The target is molybdenum cofactor biosynthesis protein MoaD, from Desulfovibrionaceae.

Target sequence: MSDTVTIRALATLAPYAPPGGVASVGPGETAGELADRLGIEGEALGAVLVNGNPATLETPLSPGDVVSFVPPITGG

Starting antibody Fv, heavy chain (HC) and light chain (LC): VH: QVQLVQSGAEVKKPGASVKVSCKAFGYTFTDYQIHWVRQAPGQGLEWVGWILPETGVTRYAQKFQGRVTMTRDTSISTAYMELSRLRSDDTAVYYCARPISYIYPRVVAYWGQGTMVTVSS VL: DIQMTQSPSSVSASVGDRVTIACQASQSVSNKLNWYQQRPGKAPQLLIYKASTLASGVPSRFSGSGSGTDFTLTINSLQPEDFATYYCQQVYSGSPTFGGGTKLEIK

Co-folded model of the target and the binder:
């Protein structure tokens, strides 16, 4: 199993997603930590989903997760 | 085995621009931010900004906003910092640096050898 | 930006001495504080991150403590290679900012 997650960055957040939509993930890395190292500032972020479910910035990530970053102005 | 190798020293006149390169070895270049930090002769360290090579996203210190541009070429694992409208107080050694881990992007641990940029008339 | 104040700006000490360097933030930075060592003519080297975690390969005579606004770097039993300049850096918010440095010189 690769230690990666799939990133979906919607609307105004699209430029922060890696080409190919995949990023490495570290042990216990949270959605908020991933957003931070991708350069997504908290003001630009309205919601986070993990595997289609509402999540928070403190939600730990696992390899194989699908992480969606949604801006405040989209009906995500 | 992680190594960052920077371009050579530069001498510039006020008003010119300089572009410093930083070539990465020994790791997956696109996974880690590249930070730039400068140090004027006899002075302390000053953070300039970072770039994430995977996306090209940048953040710059307010002081440099509008004068600095950070870019990269992922095909040759190289980051660049360009500083424009140079003035004498831009004379400094410019370092590139990589975080200890990508999950600690603000803890830089691997440094280039530094590039001296001298701005004088 | 969060200002970082280091004290003292310089200190003279002898091999074998214990030295303490202080770093104070203008507002809480939690434990998001790094310490760097810079020998003359060399790039900085990471000593400590998260206020107290030693970086790999750093001798155990180095230790860091503190949280919030007040931080301390301690060097036990100074060695000749420890004569250098030391910088703290907050990485909590905004631009990561460095302290002004503490130069540790041989007495």
């Amino acid at each position: 199993m690769s230690d990666t997650v799939t990133i979906r960055a919607l609307a105004t957040l699209a430029p922060y997603a890696p080409p190919g939509g995949v990023a490495s993930v570290g042990p216990g890395e949270t959605a908020g930590e991933l957003a931070d190292r991708l350069g997504i500032e908290g003001e630009a972020l309205g919601a986070v989903l993990v595997n289609g479910n509402p999540a928070t910035l403190e939600t730990p990530l696992s390899p194989g997760d699908v992480v969606s970053f949604v801006p405040p102005i989209t009906g995500g | 085995q992680v190594q960052l190798v920077q371009s050579g020293a530069e001498v510039k006149k006020p008003g010119a621009s300089v572009k410093v390169s930083c070539k990465a070895f020994g790791y997956t270049f696109t996974d880690y931010q590249i930070h730039w930090v400068r140090q004027a002769p006899g002075q302390g360290l000053e953070w300039v900004g970072w770039i994430l090579p995977e996306t090209g996203v940048t953040r710059y210190a307010q002081k440099f906003q509008g004068r600095v541009t950070m870019t990269r070429d992922t095909s040759i694992s190289t980051a660049y910092m360009e500083l424009s409208r140079l003035r004498s107080d831009d004379t400094a050694v410019y370092y590139c640096a990589r975080p200890i881990s990508y999950i600690y992007p603000r803890v830089v641990a691997y440094w280039g050898q530094g590039t001296m940029v001298t701005v004088s008339s | 930006d969060i200002q970082m104040t280091q004290s003292p700006s310089s200190v003279s000490a002898s091999v074998g001495d214990r030295v303490t360097i202080a770093c104070q933030a203008s507002q809480s930075v939690s434990n998001k504080l790094n310490w760097y060592q810079q020998r003359p003519g060399k790039a900085p080297q990471l000593l400590i991150y998260k206020a107290s975690t030693l970086a790999s390969g750093v001798p155990s005579r180095f230790s860091g403590s503190g949280s919030g606004t007040d931080f301390t770097l301690t060097i036990n039993s100074l060695q000749p290679e420890d004569f250098a300049t030391y910088y703290c850096q907050q990485v909590y918010s905004g631009s990561p900012t460095f302290g002004g440095g503490t130069k540790l010189e041989i007495k």

All structures and binding outcomes here are computed predictions, and none has been measured in an experiment.

The first trial is HC D31E in CDR-H1 (numbering runs sequentially along each chain). The original Asp31 only grazes target Ser24 and Arg37. Predicted binding is stronger with the swap. Glu31 makes a hydrogen bond to Ser24, probably because the extra methylene brings the carboxylate within reach. This variant becomes the parent sequence, the best design so far and the base for further swaps.

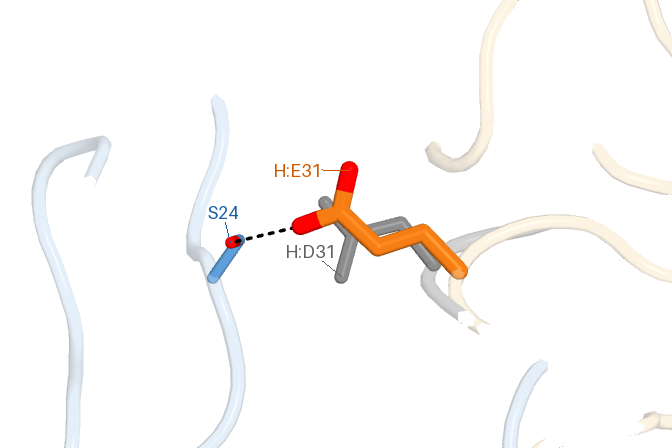
HC D31E beside target Ser24, with the old side chain in gray, the new one in orange and the target in blue. These views use one predicted model apiece and draw its polar contacts as dashes; the text follows the consensus of the predictions, so the two can differ.

Next is HC T55M in CDR-H2, where Thr55 sits lightly against the target stretch from Pro15 to Pro18. Predicted binding is far weaker, so Thr55 stays. The variant has no reliable pose from which to read contacts, but a long, flexible methionine may need more room than this spot offers.

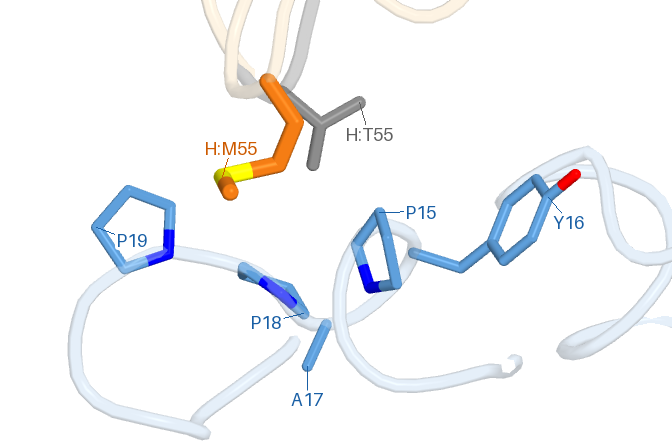
HC T55M laid onto the parent sequence's pose, with target Pro15 through Pro19.

HC T55V replaces the same threonine, near target Pro15 to Pro18, with a side chain of almost identical shape. The result is much weaker predicted binding, and the complex cannot be placed with confidence. Valine has a methyl where threonine has a hydroxyl, which suggests that the hydroxyl matters, perhaps to the loop's shape or solvation. Size alone cannot explain both swaps.

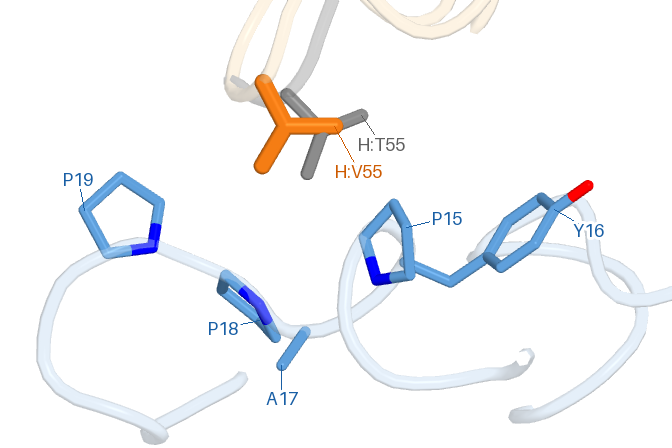
HC T55V with target Pro15 through Pro19.

In CDR-H3, HC Y102P replaces a tyrosine that lies against target Ser24, Val25 and Arg37. Predicted binding weakens sharply. Pro102 keeps only a glancing contact with Arg37. Losing the ring's broad packing surface is the likely cost, and proline may also distort the loop backbone.

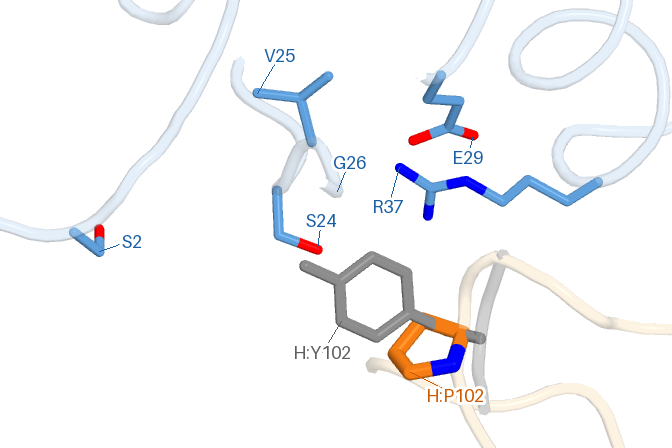
HC Y102P with target residues including Ser24, Val25 and Arg37.

HC R59Y changes a CDR-H2 arginine that rests against target Glu41 and forms a salt bridge with it. This variant is predicted to bind far more weakly, and no dependable pose emerges. Tyrosine cannot supply the positive charge that complements Glu41, which plausibly accounts for part of the loss.

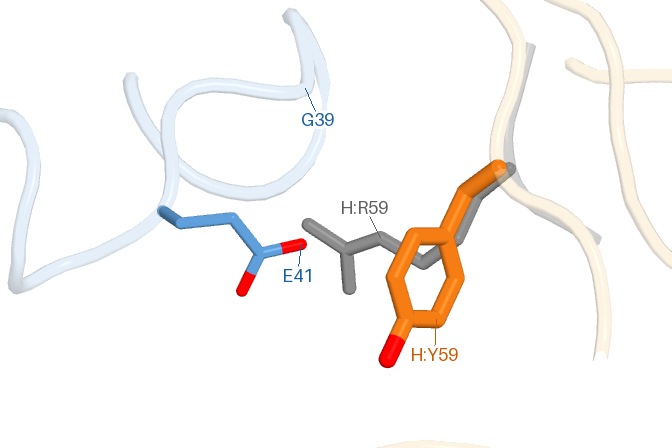
HC R59Y with target Gly39 and Glu41.

HC T55F puts an aromatic ring where threonine skims target Pro15 to Pro18. Predicted binding is much weaker than for the parent sequence, with the binding mode left uncertain. Methionine, valine and phenylalanine differ in size and shape but all lack the hydroxyl, so a need for a small polar residue would fit all three.

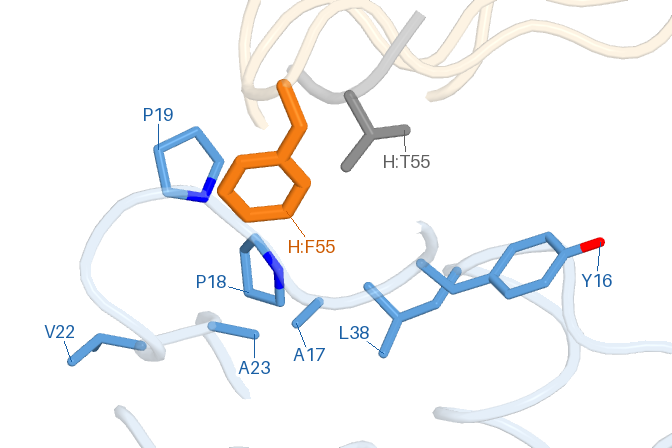
HC T55F with target residues including Tyr16, Pro18 and Leu38.

Back in CDR-H1, HC Q33E alters a glutamine that hydrogen-bonds to the backbone of target Arg37. The swap makes predicted binding far weaker and leaves no trustworthy pose. Glutamine's amide can donate a hydrogen bond to a backbone carbonyl, whereas a charged glutamate cannot, so the likely problem is a lost donor despite the similar shape.

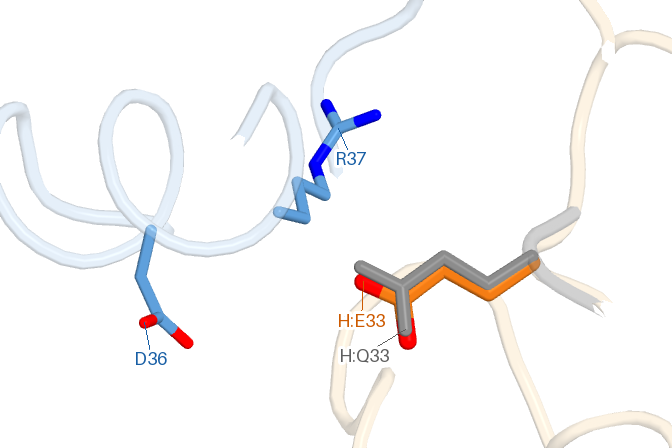
HC Q33E laid onto the parent sequence's pose, with target Asp36 and Arg37.

HC R59N trades the arginine paired with target Glu41 for a short, neutral amide. Predicted binding comes out weaker. Asn59 hardly reaches Glu41 and the salt bridge is gone. Together with the tyrosine result, this suggests that the position needs reach and positive charge, and that polarity alone is not enough.

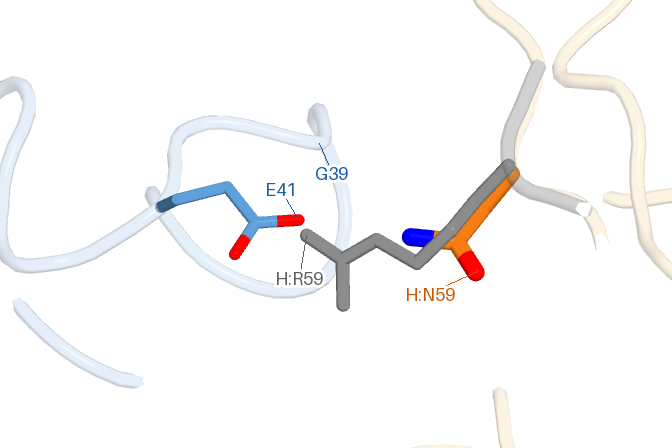
HC R59N with target Gly39 and Glu41.

With HC Y102S, the side chain covering target Ser24, Val25 and Arg37 keeps a hydroxyl but has no ring. Far weaker predicted binding follows. Ser102 just brushes Arg37, and a new contact between HC Pro105 and target Asp36 does not compensate. Since serine lacks proline's backbone restrictions, the missing ring is the simplest explanation for both losses.

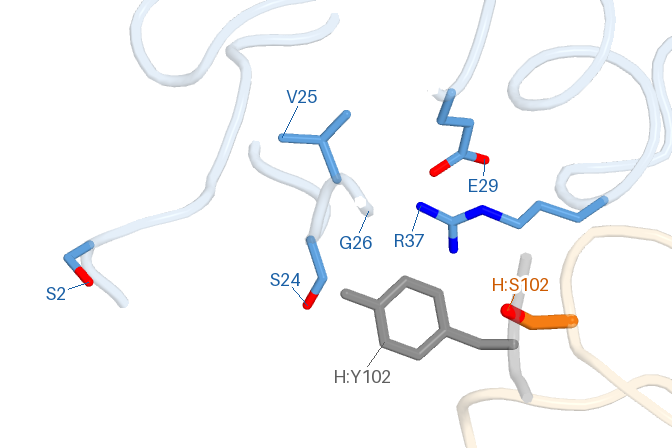
HC Y102S with target residues including Ser24, Val25 and Arg37.

One position along CDR-H3, HC I103S replaces an isoleucine that contacts target Gly26 and Glu29. Predicted binding is about the same, and the parent sequence keeps Ile103. Ser103 still sits against Glu29 but no longer against Gly26, so the isoleucine's hydrophobic bulk seems to contribute little.

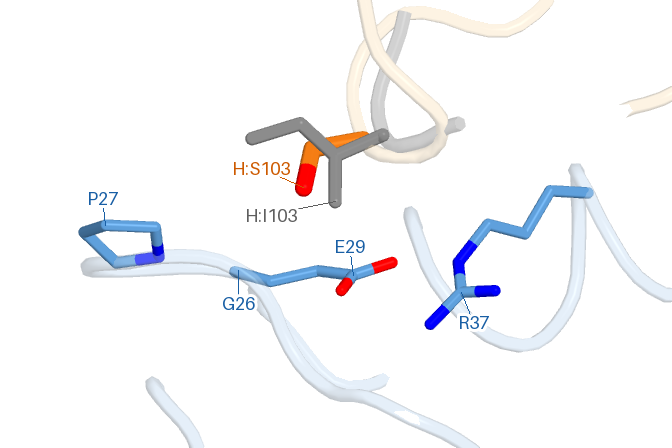
HC I103S with target Gly26, Pro27, Glu29 and Arg37.

HC Y102F removes the hydroxyl from the tyrosine facing target Ser24, Val25 and Arg37. Predicted binding gets stronger, and Phe102 joins Glu31 in the parent sequence. The ring retains those contacts and also meets Gly26, as the tyrosine did in the starting design. It may settle more comfortably on this patch without a hydroxyl that needs water or a hydrogen-bond partner.

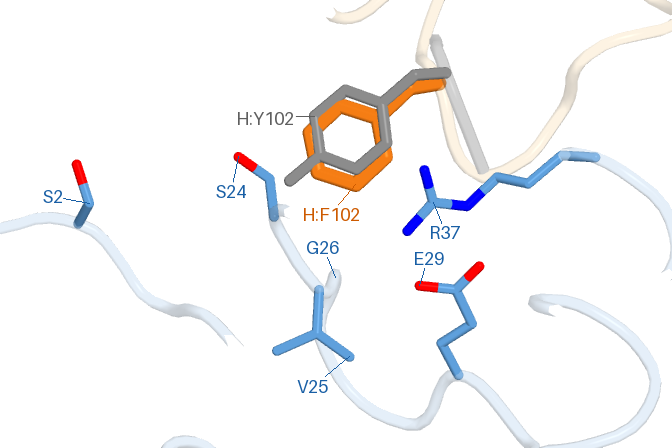
HC Y102F with target residues including Ser24, Val25, Gly26 and Arg37.

HC P105Y exchanges a CDR-H3 proline that leans on target Arg37. The variant has weaker predicted binding and is set aside. Tyr105 contacts Asp36 and Arg37 and hydrogen-bonds to Asp36, while HC Arg59 gains a salt bridge to that same aspartate. However, the hydrogen bonds from HC Glu31 to target Ser24 and from HC Arg59 to the target Gly39 backbone disappear. The larger residue may shift the whole interface, costing more elsewhere than it gains locally.

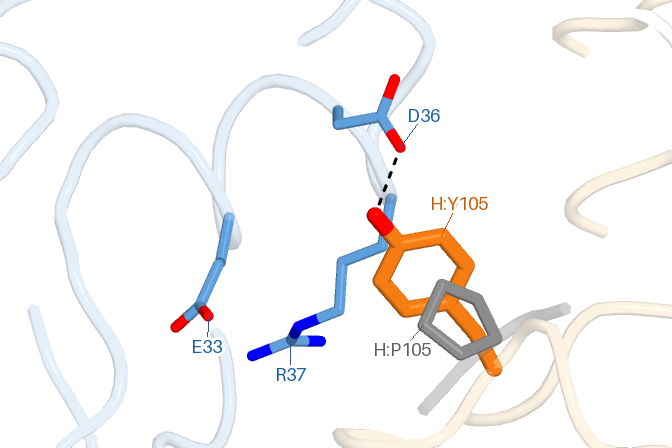
HC P105Y with target Glu33, Asp36 and Arg37.

In CDR-H2, HC E54F replaces a glutamate lying against target Pro18. Predicted binding is essentially unchanged, so the swap is not carried forward. Phe54 touches both Pro18 and Ala23. A ring is a reasonable partner for those nonpolar residues, but the added contact apparently brings no net benefit.

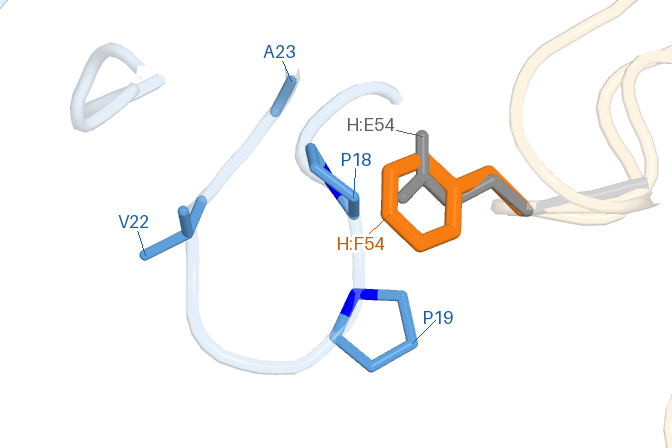
HC E54F with target Pro18, Pro19, Val22 and Ala23.

HC Q33Y places a tyrosine where glutamine bonds to the target Arg37 backbone. Predicted binding is far weaker, and the model settles on no convincing pose. Tyrosine can donate a hydrogen bond, but from the end of a bulky, rigid ring. Taken with the glutamate swap, this points to a need for a donor at about glutamine's length.

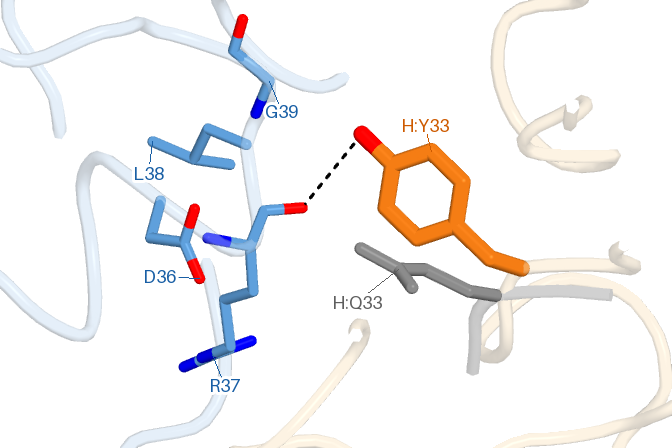
HC Q33Y with target Asp36 through Gly39.

HC E54G removes the glutamate side chain that rests on target Pro18. Predicted binding is stronger, and Gly54 enters the parent sequence. It makes only faint contact with Pro18 and Pro19, so its own contacts do not explain the gain. Glycine may allow a more favorable turn in CDR-H2, which would also fit the lack of improvement when phenylalanine removes the same charge.

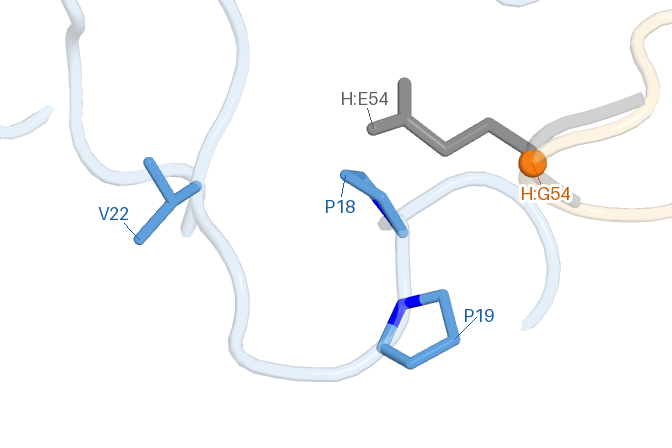
HC E54G with target Pro18, Pro19 and Val22.

HC I103W enlarges the isoleucine, which in the current parent sequence lies against target Glu29. Weaker predicted binding results. Trp103 spreads across Gly26, Pro27 and Glu29, so lost contact is not the explanation. The large indole may be awkward to accommodate beside this target loop.

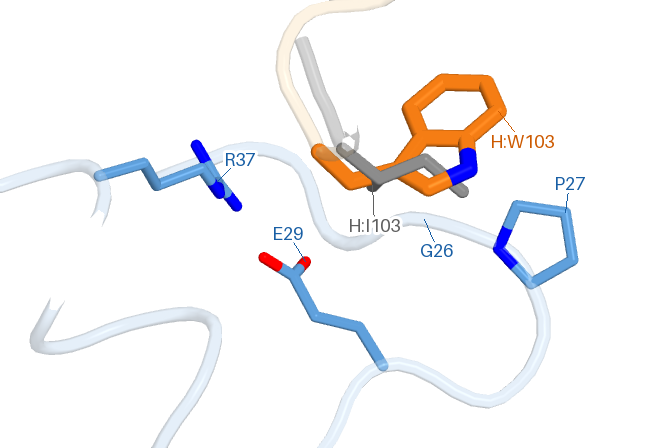
HC I103W with target Gly26, Pro27, Glu29 and Arg37.

HC I103K puts a positive charge where isoleucine meets target Glu29. Predicted binding stays roughly level, and Ile103 is retained. Lys103 hydrogen-bonds to the target Gly28 backbone and lies against target Glu33 in a salt bridge, while HC Phe102 loses its contact with target Gly26. That loss, along with the cost of desolvating and ordering a lysine, may cancel the new polar interactions.

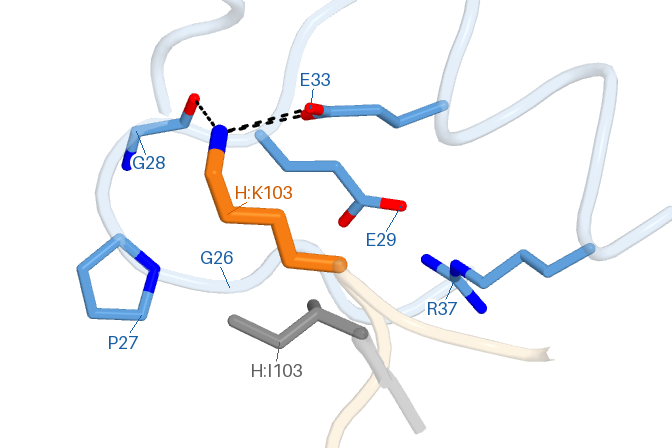
HC I103K with target residues including Gly28, Glu29 and Glu33.

The best design overall carries HC D31E/E54G/Y102F, with the LC unchanged. Its predicted binding is far stronger than that of the starting design, and its interface is modelled with confidence.

Final sequence: VH: QVQLVQSGAEVKKPGASVKVSCKAFGYTFTEYQIHWVRQAPGQGLEWVGWILPGTGVTRYAQKFQGRVTMTRDTSISTAYMELSRLRSDDTAVYYCARPISFIYPRVVAYWGQGTMVTVSS VL: DIQMTQSPSSVSASVGDRVTIACQASQSVSNKLNWYQQRPGKAPQLLIYKASTLASGVPSRFSGSGSGTDFTLTINSLQPEDFATYYCQQVYSGSPTFGGGTKLEIK

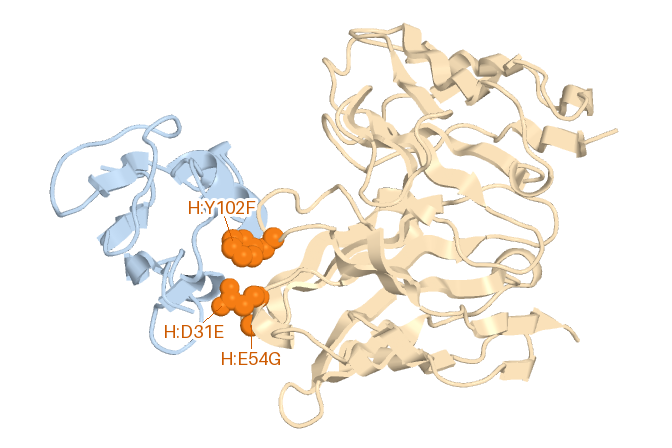
The final complex, with the target in pale blue, the binder in pale orange and the HC D31E/E54G/Y102F positions as orange spheres.

The predictions favor an interface carried by the three HC loops. At HC 102 they favor an aromatic ring over target Ser24, Val25, Gly26 and Arg37, with phenylalanine the best of those tried. Around it they favor polar side chains of suitable reach: HC Glu31 for target Ser24, HC Gln33 for the Arg37 backbone, and HC Arg59 for Glu41 and the Gly39 backbone. Beside target Pro18, the preferred pair is HC Gly54 and Thr55, with the threonine resting on that proline in the final model.

HC Pro105 is best left against target Arg37, while HC 103 accepts isoleucine, serine or lysine about equally. HC Trp50, Leu52 and Val57 contact target Gly39, Leu38 and Tyr16 respectively, and HC Arg106 forms a salt bridge with target Asp36, but no trial tests their importance.

The predictions argue against hydrophobic replacements for HC Thr55, removing the ring at 102 or the charge at 59, and putting glutamate or tyrosine at 33. They also give no reason to add aromatic bulk just to gain contacts: at HC 54, 103 and 105, a large ring touches more of the target yet leaves predicted binding unchanged or weaker.